Biochemist: The target is a DUF4253 domain-containing protein, possibly just one domain of it: MISATQVVERSGERGPMPLLTLDEFFEGNTDEESLAPNQWGYGRPPLAVLAAQLRAIERRADVRWVRVQLHPETIDMEVLAAEAVAVCTTADEASCAAWTEGWAAGGVLPGLVDTFRDVPEVPAEASVWSVVWD

The starting design is a 72-residue minibinder: MRKFLGEEYAAENAFRYLKRRVERFGAREEDWEDIVEYYYNRVYYRYKGELPPPELARRVVRRAIELLRRSQ

Folding the sequences together gives this model.
């Protein structure tokens, strides 16, 4: 698990936060409120379940990459916080919604929810979709 | 599916956001309206590409705070 201090260091002087890999966000992370905290206790599955399902999505042949999109609260409150994940895939929006069924997410939106650094390349045949809780 | 565009759904999520800000970060009552309004405007803008109509925002803010008060 990356720390809020490491996020600040990678962001530089008021630059955008890094787009995090699943390992950077989830490995060693036991804080149920670090991802989609407003839905914890209201239908969001446990963090470990979300991590496993996201890794399964990342392994799909039609998925190029998966990343966690940090909330600015990470810097403001010095706690790791995220309310969206991003999937780069050749699949469509409806497929992304189906993959994330049961997550208590608010919706699937095109593109990233903010400007980030360390964004991997998006192949011409793929699009980025965000699964957004908030 | 974009559930957040439903007014009551949005109010429930705004209430949960506010509750967390109060319980974990000590948000003071004088700031509650601003906290909820910021949250709702931000998330609504994410889904719609524009800010909510002011009257809609006022309803959502009022409802979220009502929900918090009833939960205490």
């Amino acid at each position: 698990m990356i720390s809020a201090t490491q996020v600040v260091e990678r962001s530089g002087e008021r630059g955008p936060m890094p787009l995090l890999t699943l390992d950077e966000f989830f490995e060693g992370n036991t804080d149920e409120e670090s991802l989609a905290p407003n839905q914890w206790g209201y239908g969001r599955p446990p963090l470990a379940v979300l991590a496993a399902q996201l890794r399964a999505i990342e392994r799909r042949a039609d998925v190029r990459w998966v990343r966690v999109q940090l909330h600015p609260e990470t810097i403001d409150m010095e706690v790791l916080a995220a309310e969206a994940v991003a999937v780069c895939t050749t699949a469509d929006e409806a497929s992304c919604a189906a993959w994330t069924e049961g997550w208590a997410a608010g919706g699937v939106l095109p593109g990233l929810v903010d400007t980030f650094r360390d964004v991997p390349e998006v192949p011409a045949e793929a699009s980025v979709w965000s699964v957004v809780w908030d | 599916m974009r559930k957040f565009l439903g007014e009551e759904y949005a109010a429930e999520n705004a209430f949960r956001y506010l509750k967390r800000r109060v319980e974990r970060f000590g948000a003071r009552e004088e700031d509650w309206e601003d906290i909820v309004e910021y949250y709702y405007n931000r998330v609504y803008y994410r889904y719609k590409g524009e800010l909510p109509p002011p009257e809609l925002a006022r309803r959502v803010v009022r409802r979220a705070i009502e929900l918090l008060r009833r939960s205490q």

What does the site look like?

Structural biologist: The target offers acidic residues, including Glu33, Glu73, Glu83 and Asp134, the amides Asn38 and Gln39, and nonpolar surface around Met77, Leu109 and Trp133. Every structure and outcome here is computed, and none has been confirmed by experiment. Each round alters the best design so far, called the template.

Biochemist: How does Arg20Leu/Arg42Met in the binder affect the favourability of binding?

Structural biologist: It is predicted to go down. Arginines in helices 1 and 2 become nonpolar, which may suit an acidic site less well. Neither design is placed reliably on the target, so contacts cannot confirm that.

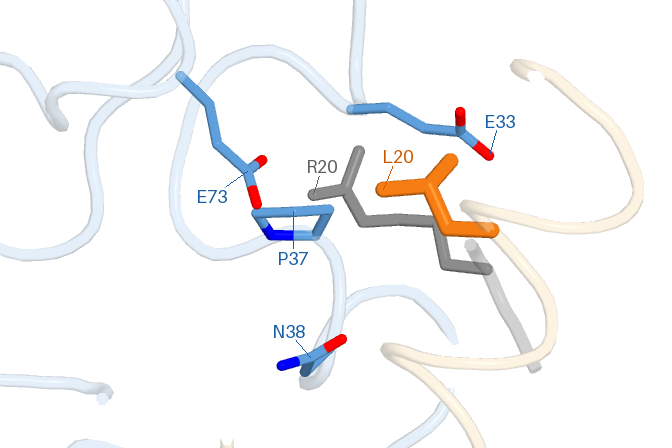
Arg20Leu is shown with target Glu33, Pro37, Asn38 and Glu73, with the old side chain gray, the new one orange and target residues blue. These views use one predicted model apiece and draw its polar contacts as dashes; the discussion ignores those that don't recur across predictions.

Biochemist: What is the verdict on Arg42Gln/Tyr47Asn?

Structural biologist: Detrimental, by prediction. Helix 2 trades a positive charge and an aromatic ring for neutral amides. The binder's position remains uncertain, and either change could be responsible.

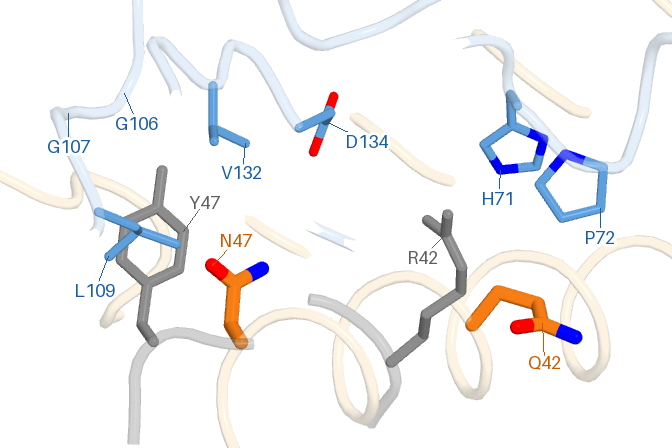
Arg42Gln/Tyr47Asn is shown with target His71, Pro72, Leu109 and Asp134.

Biochemist: Does Lys3Phe hurt or help binding?

Structural biologist: Neither, in the model, so the template stays. A ring replaces a charged side chain in the binder's opening loop, and there is still no dependable arrangement to interpret.

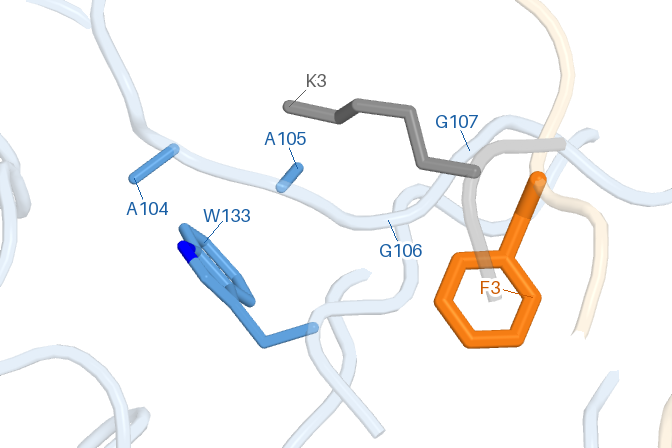
Lys3Phe is shown with target Ala105, Gly106 and Trp133.

Biochemist: How would you sort Tyr47Val: stronger binder, weaker binder or no change?

Structural biologist: A stronger binder, as computed, and it becomes the template. The design now settles into a defined position, although Val47 in helix 2 makes no lasting contact with the target. Its contacts therefore don't explain the gain.

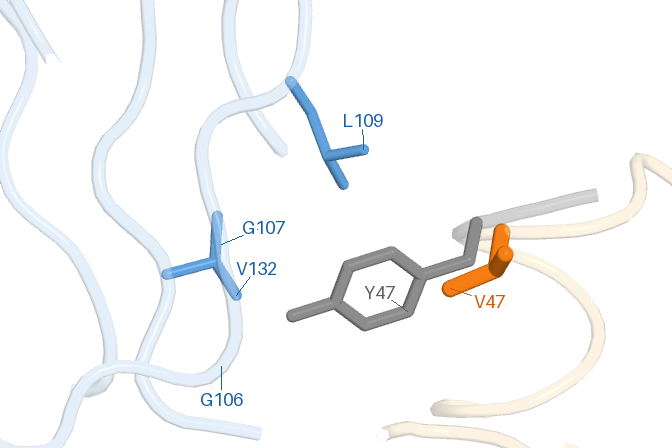
Tyr47Val is shown with target Gly106, Leu109 and Val132.

Biochemist: What does Lys3Arg/Asn13Arg do to the interaction?

Structural biologist: It greatly loosens the predicted interaction. In the template, Lys3 rests against target Gly106, while Asn13 in helix 1 grazes target Asn38, Gln39 and Asp134. With both arginines, the placement becomes unreliable. Crowding at position 13 is plausible, but this round doesn't isolate it.

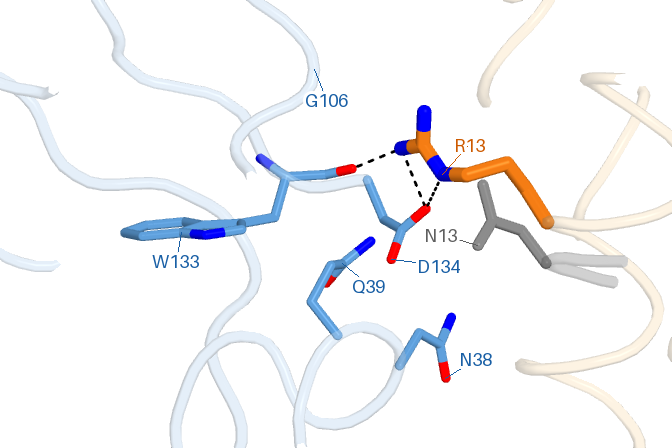
Asn13Arg is shown with target Asn38, Gln39 and Asp134.

Biochemist: I'm curious whether Gly6Asp/Val47Tyr holds the target more firmly than the template does.

Structural biologist: Yes, more firmly by prediction, and both are kept. Unlike valine, the restored Tyr47 lies against target Leu109 and Asp134 and hydrogen-bonds to the latter. Binder Arg46 swaps a backbone hydrogen bond with Asp134 for a salt bridge, while binder Tyr39 loses its bond to that residue. Only Asp6 now differs from the start, so it appears useful, although this loop residue has no steady contact to show why.

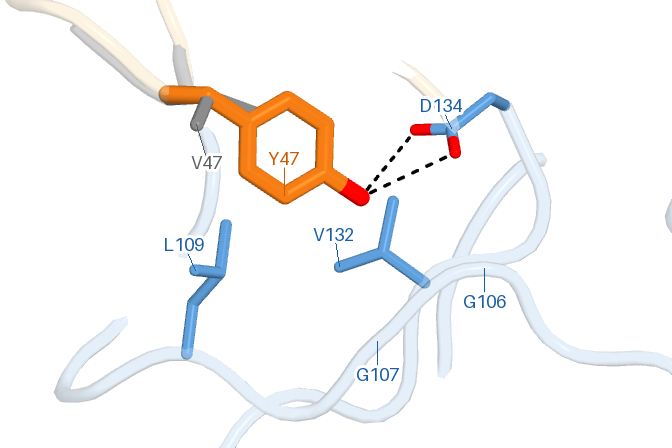
Val47Tyr is shown with target Gly106, Leu109 and Asp134.

Biochemist: What happens to the favourability of binding with Phe4Tyr?

Structural biologist: It falls sharply in the prediction. In the opening loop, Phe4 sits against target Asp134. Tyrosine keeps that contact, touches target Trp133 and bonds to its backbone. However, binder Arg20 loses its salt bridge to target Glu33, and binder Tyr47 its packing against Asp134. Accommodating the hydroxyl may shift the rest of the interface.

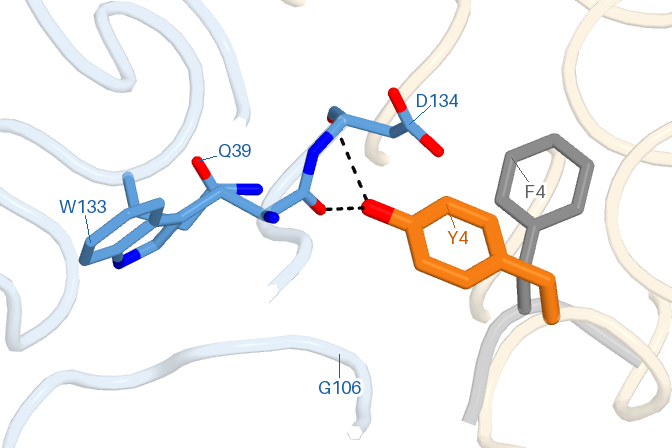
Phe4Tyr is shown with target Trp133 and Asp134.

Biochemist: Your verdict on Arg21Leu/Arg24Lys?

Structural biologist: Strongly detrimental, as modelled. In the template's helix 1, Arg21 brushes target Glu73 and Met77, and Arg24 forms salt bridges with target Asp31 and Glu33. The variant has no trustworthy placement. Losing charge near these acids could matter, but the two changes cannot be separated here.

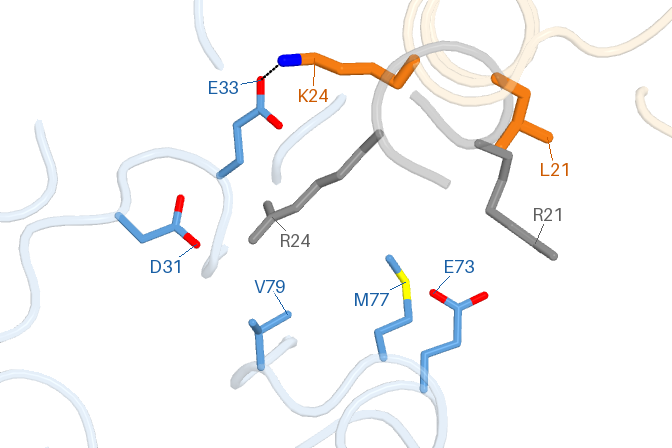
Arg21Leu/Arg24Lys is shown with target Asp31, Glu33, Glu73 and Met77.

Biochemist: Does Asn13Ser/Arg42Phe help or hurt?

Structural biologist: It hurts predicted binding badly. Binder Asn13 has a backbone hydrogen bond with target Asn38 and another bond to Gln39, while binder Arg42 lies against target Pro72 and pairs with Glu83. Afterwards, the binder no longer docks convincingly. Serine may be too short, and phenylalanine cannot form a salt bridge.

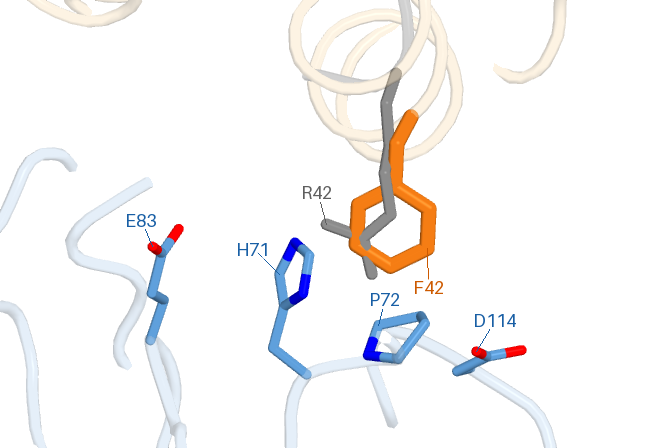
Arg42Phe is shown with target His71, Pro72 and Glu83.

Biochemist: Is Arg2Tyr/Lys48Ala stronger, weaker or unchanged?

Structural biologist: Much stronger, the model predicts, and this is the new template. Arg2 only skims target Gly106, whereas Tyr2 packs against target Leu109, a good nonpolar partner for a ring. Position 48 in helix 2 has no stable contact either way. Binder Phe4 gains target Gly106 and Trp133, and binder Tyr39 regains its bond to Asp134, although the Arg46 salt bridge and Tyr47 hydrogen bond to that target residue go. The contacts point to Tyr2, but Ala48 may contribute by favoring a helix.

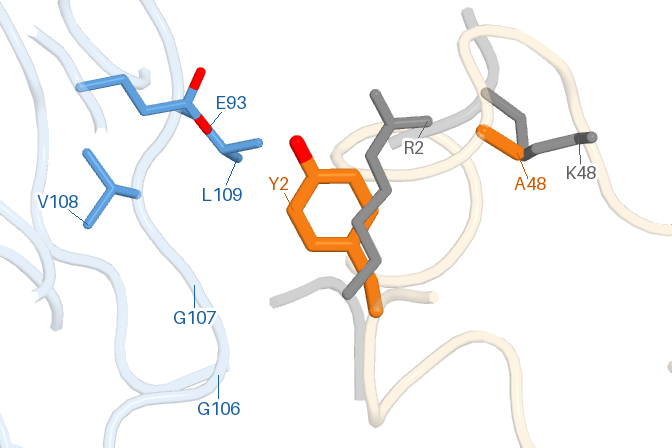
Arg2Tyr/Lys48Ala is shown with target Glu93, Gly106 and Leu109.

Biochemist: What does Arg24Lys/Glu50Arg do to the interaction?

Structural biologist: It tightens the modelled interaction, and both carry forward. Lys24 keeps the salt bridge to target Glu33 but lacks arginine's bridge to Asp31, and binder Tyr39 loses a bond to target Asn38. Loop position 50 has no persistent partner before or after, so contacts don't explain the improvement. A more positive overall charge may suit this acidic site.

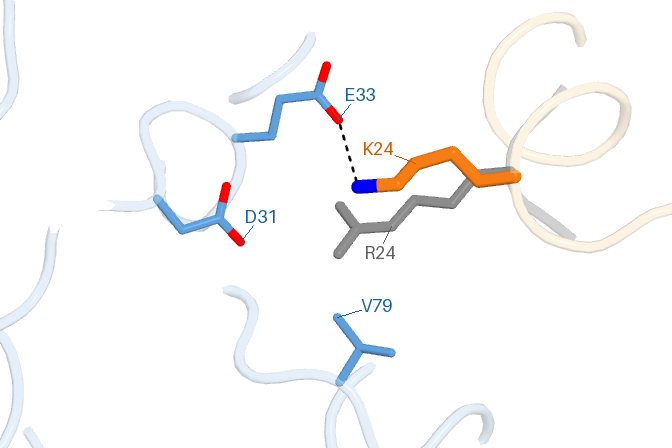
Arg24Lys is shown with target Asp31, Glu33 and Val79.

Biochemist: Is the target bound more firmly with Tyr39Glu/Val43Tyr?

Structural biologist: No, about as firmly by prediction, so neither is kept. In helix 2, position 39 leaves target Asp134 and bonds to His71, bringing its new negative charge close to target Glu83. Tyr43 retains valine's contact with Asp134 and adds a hydrogen bond to Glu83. Binder Tyr9 also reaches Asp134, but the opening loop loses contacts with target Ala105 and Gly106. Gains and losses seem to cancel.

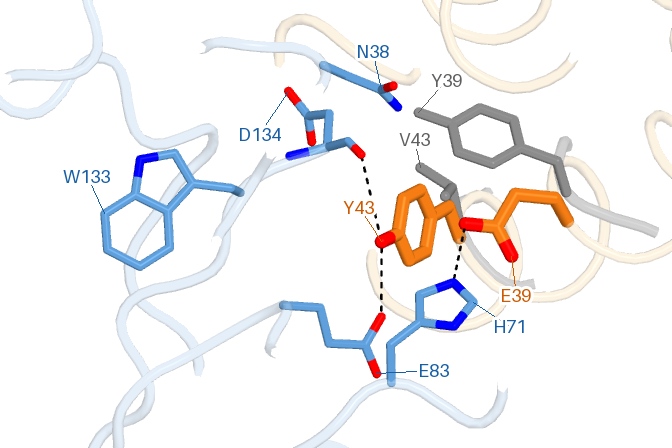
Tyr39Glu/Val43Tyr is shown with target His71, Glu83 and Asp134.

Biochemist: How does Phe4Ser affect the favourability of binding?

Structural biologist: It is expected to go down. The binder's ring spans target Gly106, Trp133 and Asp134. Ser4 packs only against Gly106, although it bonds to the backbones of Gly106 and Asp134, and binder Arg46 loses its own bond to the Asp134 backbone. As with tyrosine here, extra hydrogen bonds apparently fail to offset what is disturbed.

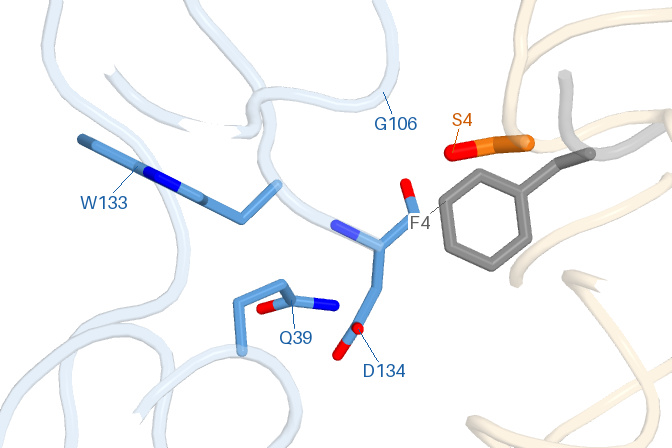
Phe4Ser is shown with target Gly106, Trp133 and Asp134.

Biochemist: And the verdict on Val43Ala/Arg70Glu?

Structural biologist: Detrimental, as computed. Binder Val43 packs against target Asp134, which the smaller alanine hardly reaches. Binder Phe4 also loses target Gly106 and Trp133, despite new contacts for Tyr2 and Tyr47. Position 70 in helix 3 has no regular partner in either form, but its charge reversal could share the blame.

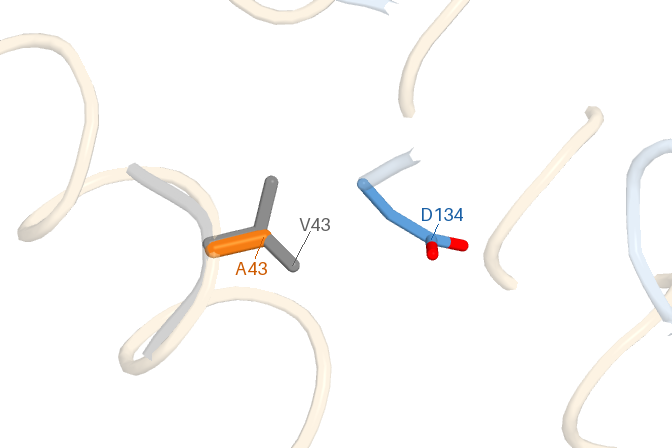
Val43Ala is shown with target Asp134.

Biochemist: Does Arg16Lys/Arg46Lys hurt or help?

Structural biologist: Neither, by prediction, and the template keeps its arginines. Like Arg16, Lys16 bonds to the backbone of target Asn38 and lies against Asn38 and Tyr42. Lys46 preserves the salt bridge to target Glu83 and the packing against Val113 and Val132, but loses Leu109. A long, positive side chain seems sufficient at both positions.

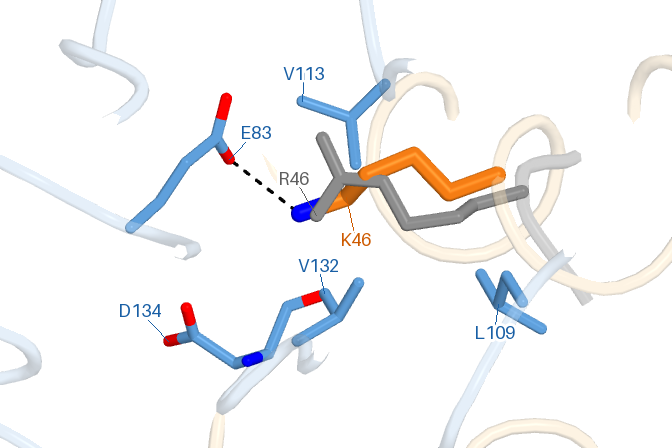
Arg46Lys is shown with target Glu83, Leu109, Val113 and Val132.

Biochemist: Where does Arg21Leu/Tyr45Lys belong: stronger, weaker or no change?

Structural biologist: Much weaker, in the model. Position 21 loses its faint touch on target Met77 while still grazing Glu73, and position 45 in helix 2 has no consistent contact in either design. Binder Asn13 loses its backbone bond with target Asn38. That hardly explains so large a drop. Arg21Leu features in two large losses, which makes it suspect without isolating it.

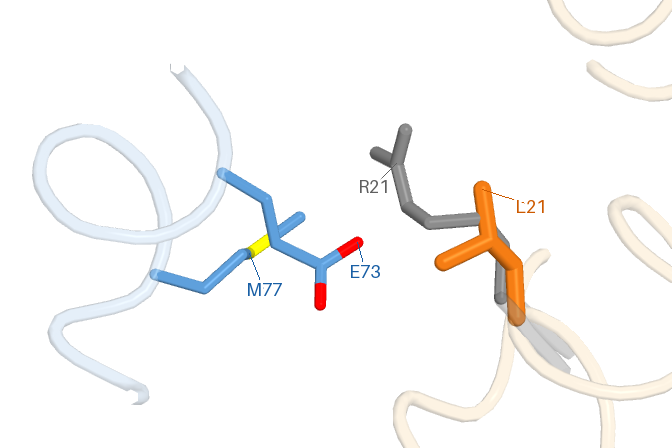
Arg21Leu is shown with target Glu73 and Met77.

Biochemist: What does Tyr2Arg/Val43Tyr do to the interaction?

Structural biologist: It loosens the computed interaction greatly. Position 2 gives up target Leu109 for a salt bridge to Glu93, while position 43 stays against target Asp134. Binder Phe4 loses Trp133 and Asp134, and Asn13 its backbone bond with target Asn38. Since Tyr43 is tolerated alongside Glu39, losing Tyr2 seems the likelier cause, though Tyr43 may fit differently alongside Tyr39.

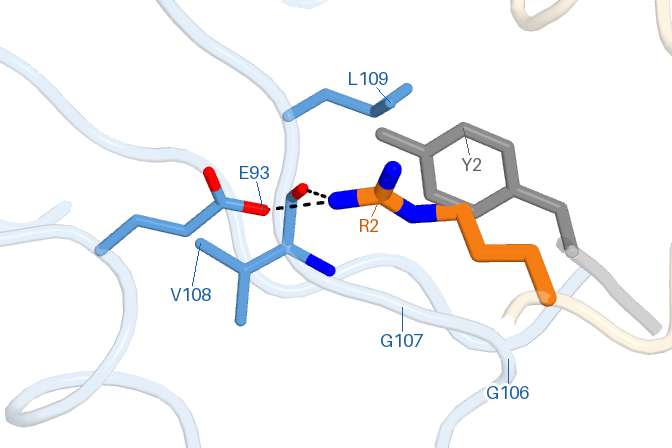
Tyr2Arg is shown with target Glu93, Gly106 and Leu109.

Biochemist: Does Arg16Gln/Tyr47Thr hold the target more firmly than the template?

Structural biologist: No, far less firmly, by prediction. Gln16 still meets target Asn38 and Tyr42 but lacks the bond to the Asn38 backbone. Thr47 loses the ring's contacts with target Gly106, Leu109 and Asp134, and binder Phe25 leaves target Glu73. Both helices lose contacts, so either change may contribute.

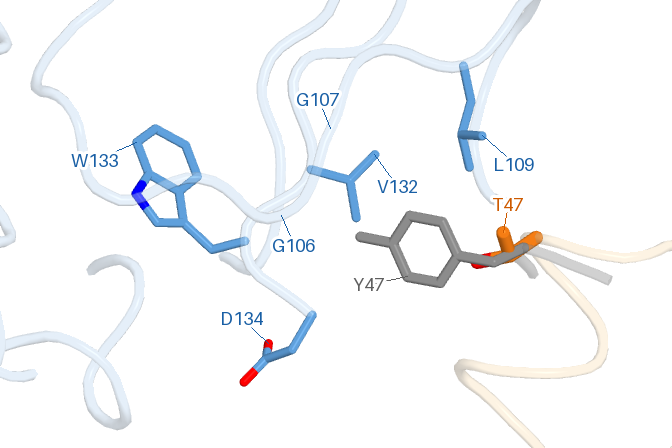
Tyr47Thr is shown with target Gly106, Leu109 and Asp134.

Biochemist: Which design comes out best overall?

Structural biologist: The one carrying Arg2Tyr/Gly6Asp/Arg24Lys/Lys48Ala/Glu50Arg, which has a confidently modelled interface and is predicted to bind far better than the start: MYKFLDEEYAAENAFRYLKRRVEKFGAREEDWEDIVEYYYNRVYYRYAGRLPPPELARRVVRRAIELLRRSQ

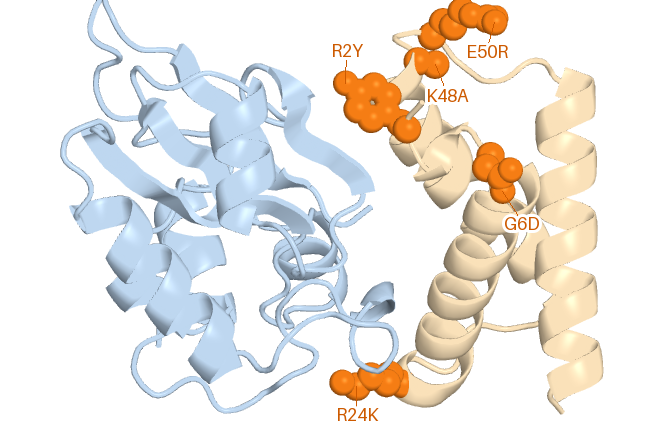
The final complex is shown with the target pale blue, the binder pale orange and side chains that differ from the start as orange spheres.

Biochemist: So what does this target want from a binder?

Structural biologist: The predictions favor aromatic packing combined with positive charge. Binder Tyr2, Phe4 and Tyr47 cover target Gly106, Leu109, Trp133 and Asp134, with binder Tyr39 and Val43 also against Asp134. Tyr47 depends on context, since valine does better in the starting design.

In helix 1, they favor Asn13 and Arg16 bonding around target Asn38, positive side chains at 20 and 24 facing target Glu33, and Phe25 against target Met77 and Val79. In helix 2, Arg42 and Arg46 pair with target Glu83. Lysine serves about as well at 16 and 46.

They argue against tyrosine or serine at binder position 4. Less certainly, because those changes come in pairs, they discourage replacing Asn13, shrinking Val43, or removing positive charge at 16, 20, 21 or 42. A new hydrogen bond or salt bridge is no assurance of better predicted binding when existing packing is lost with it.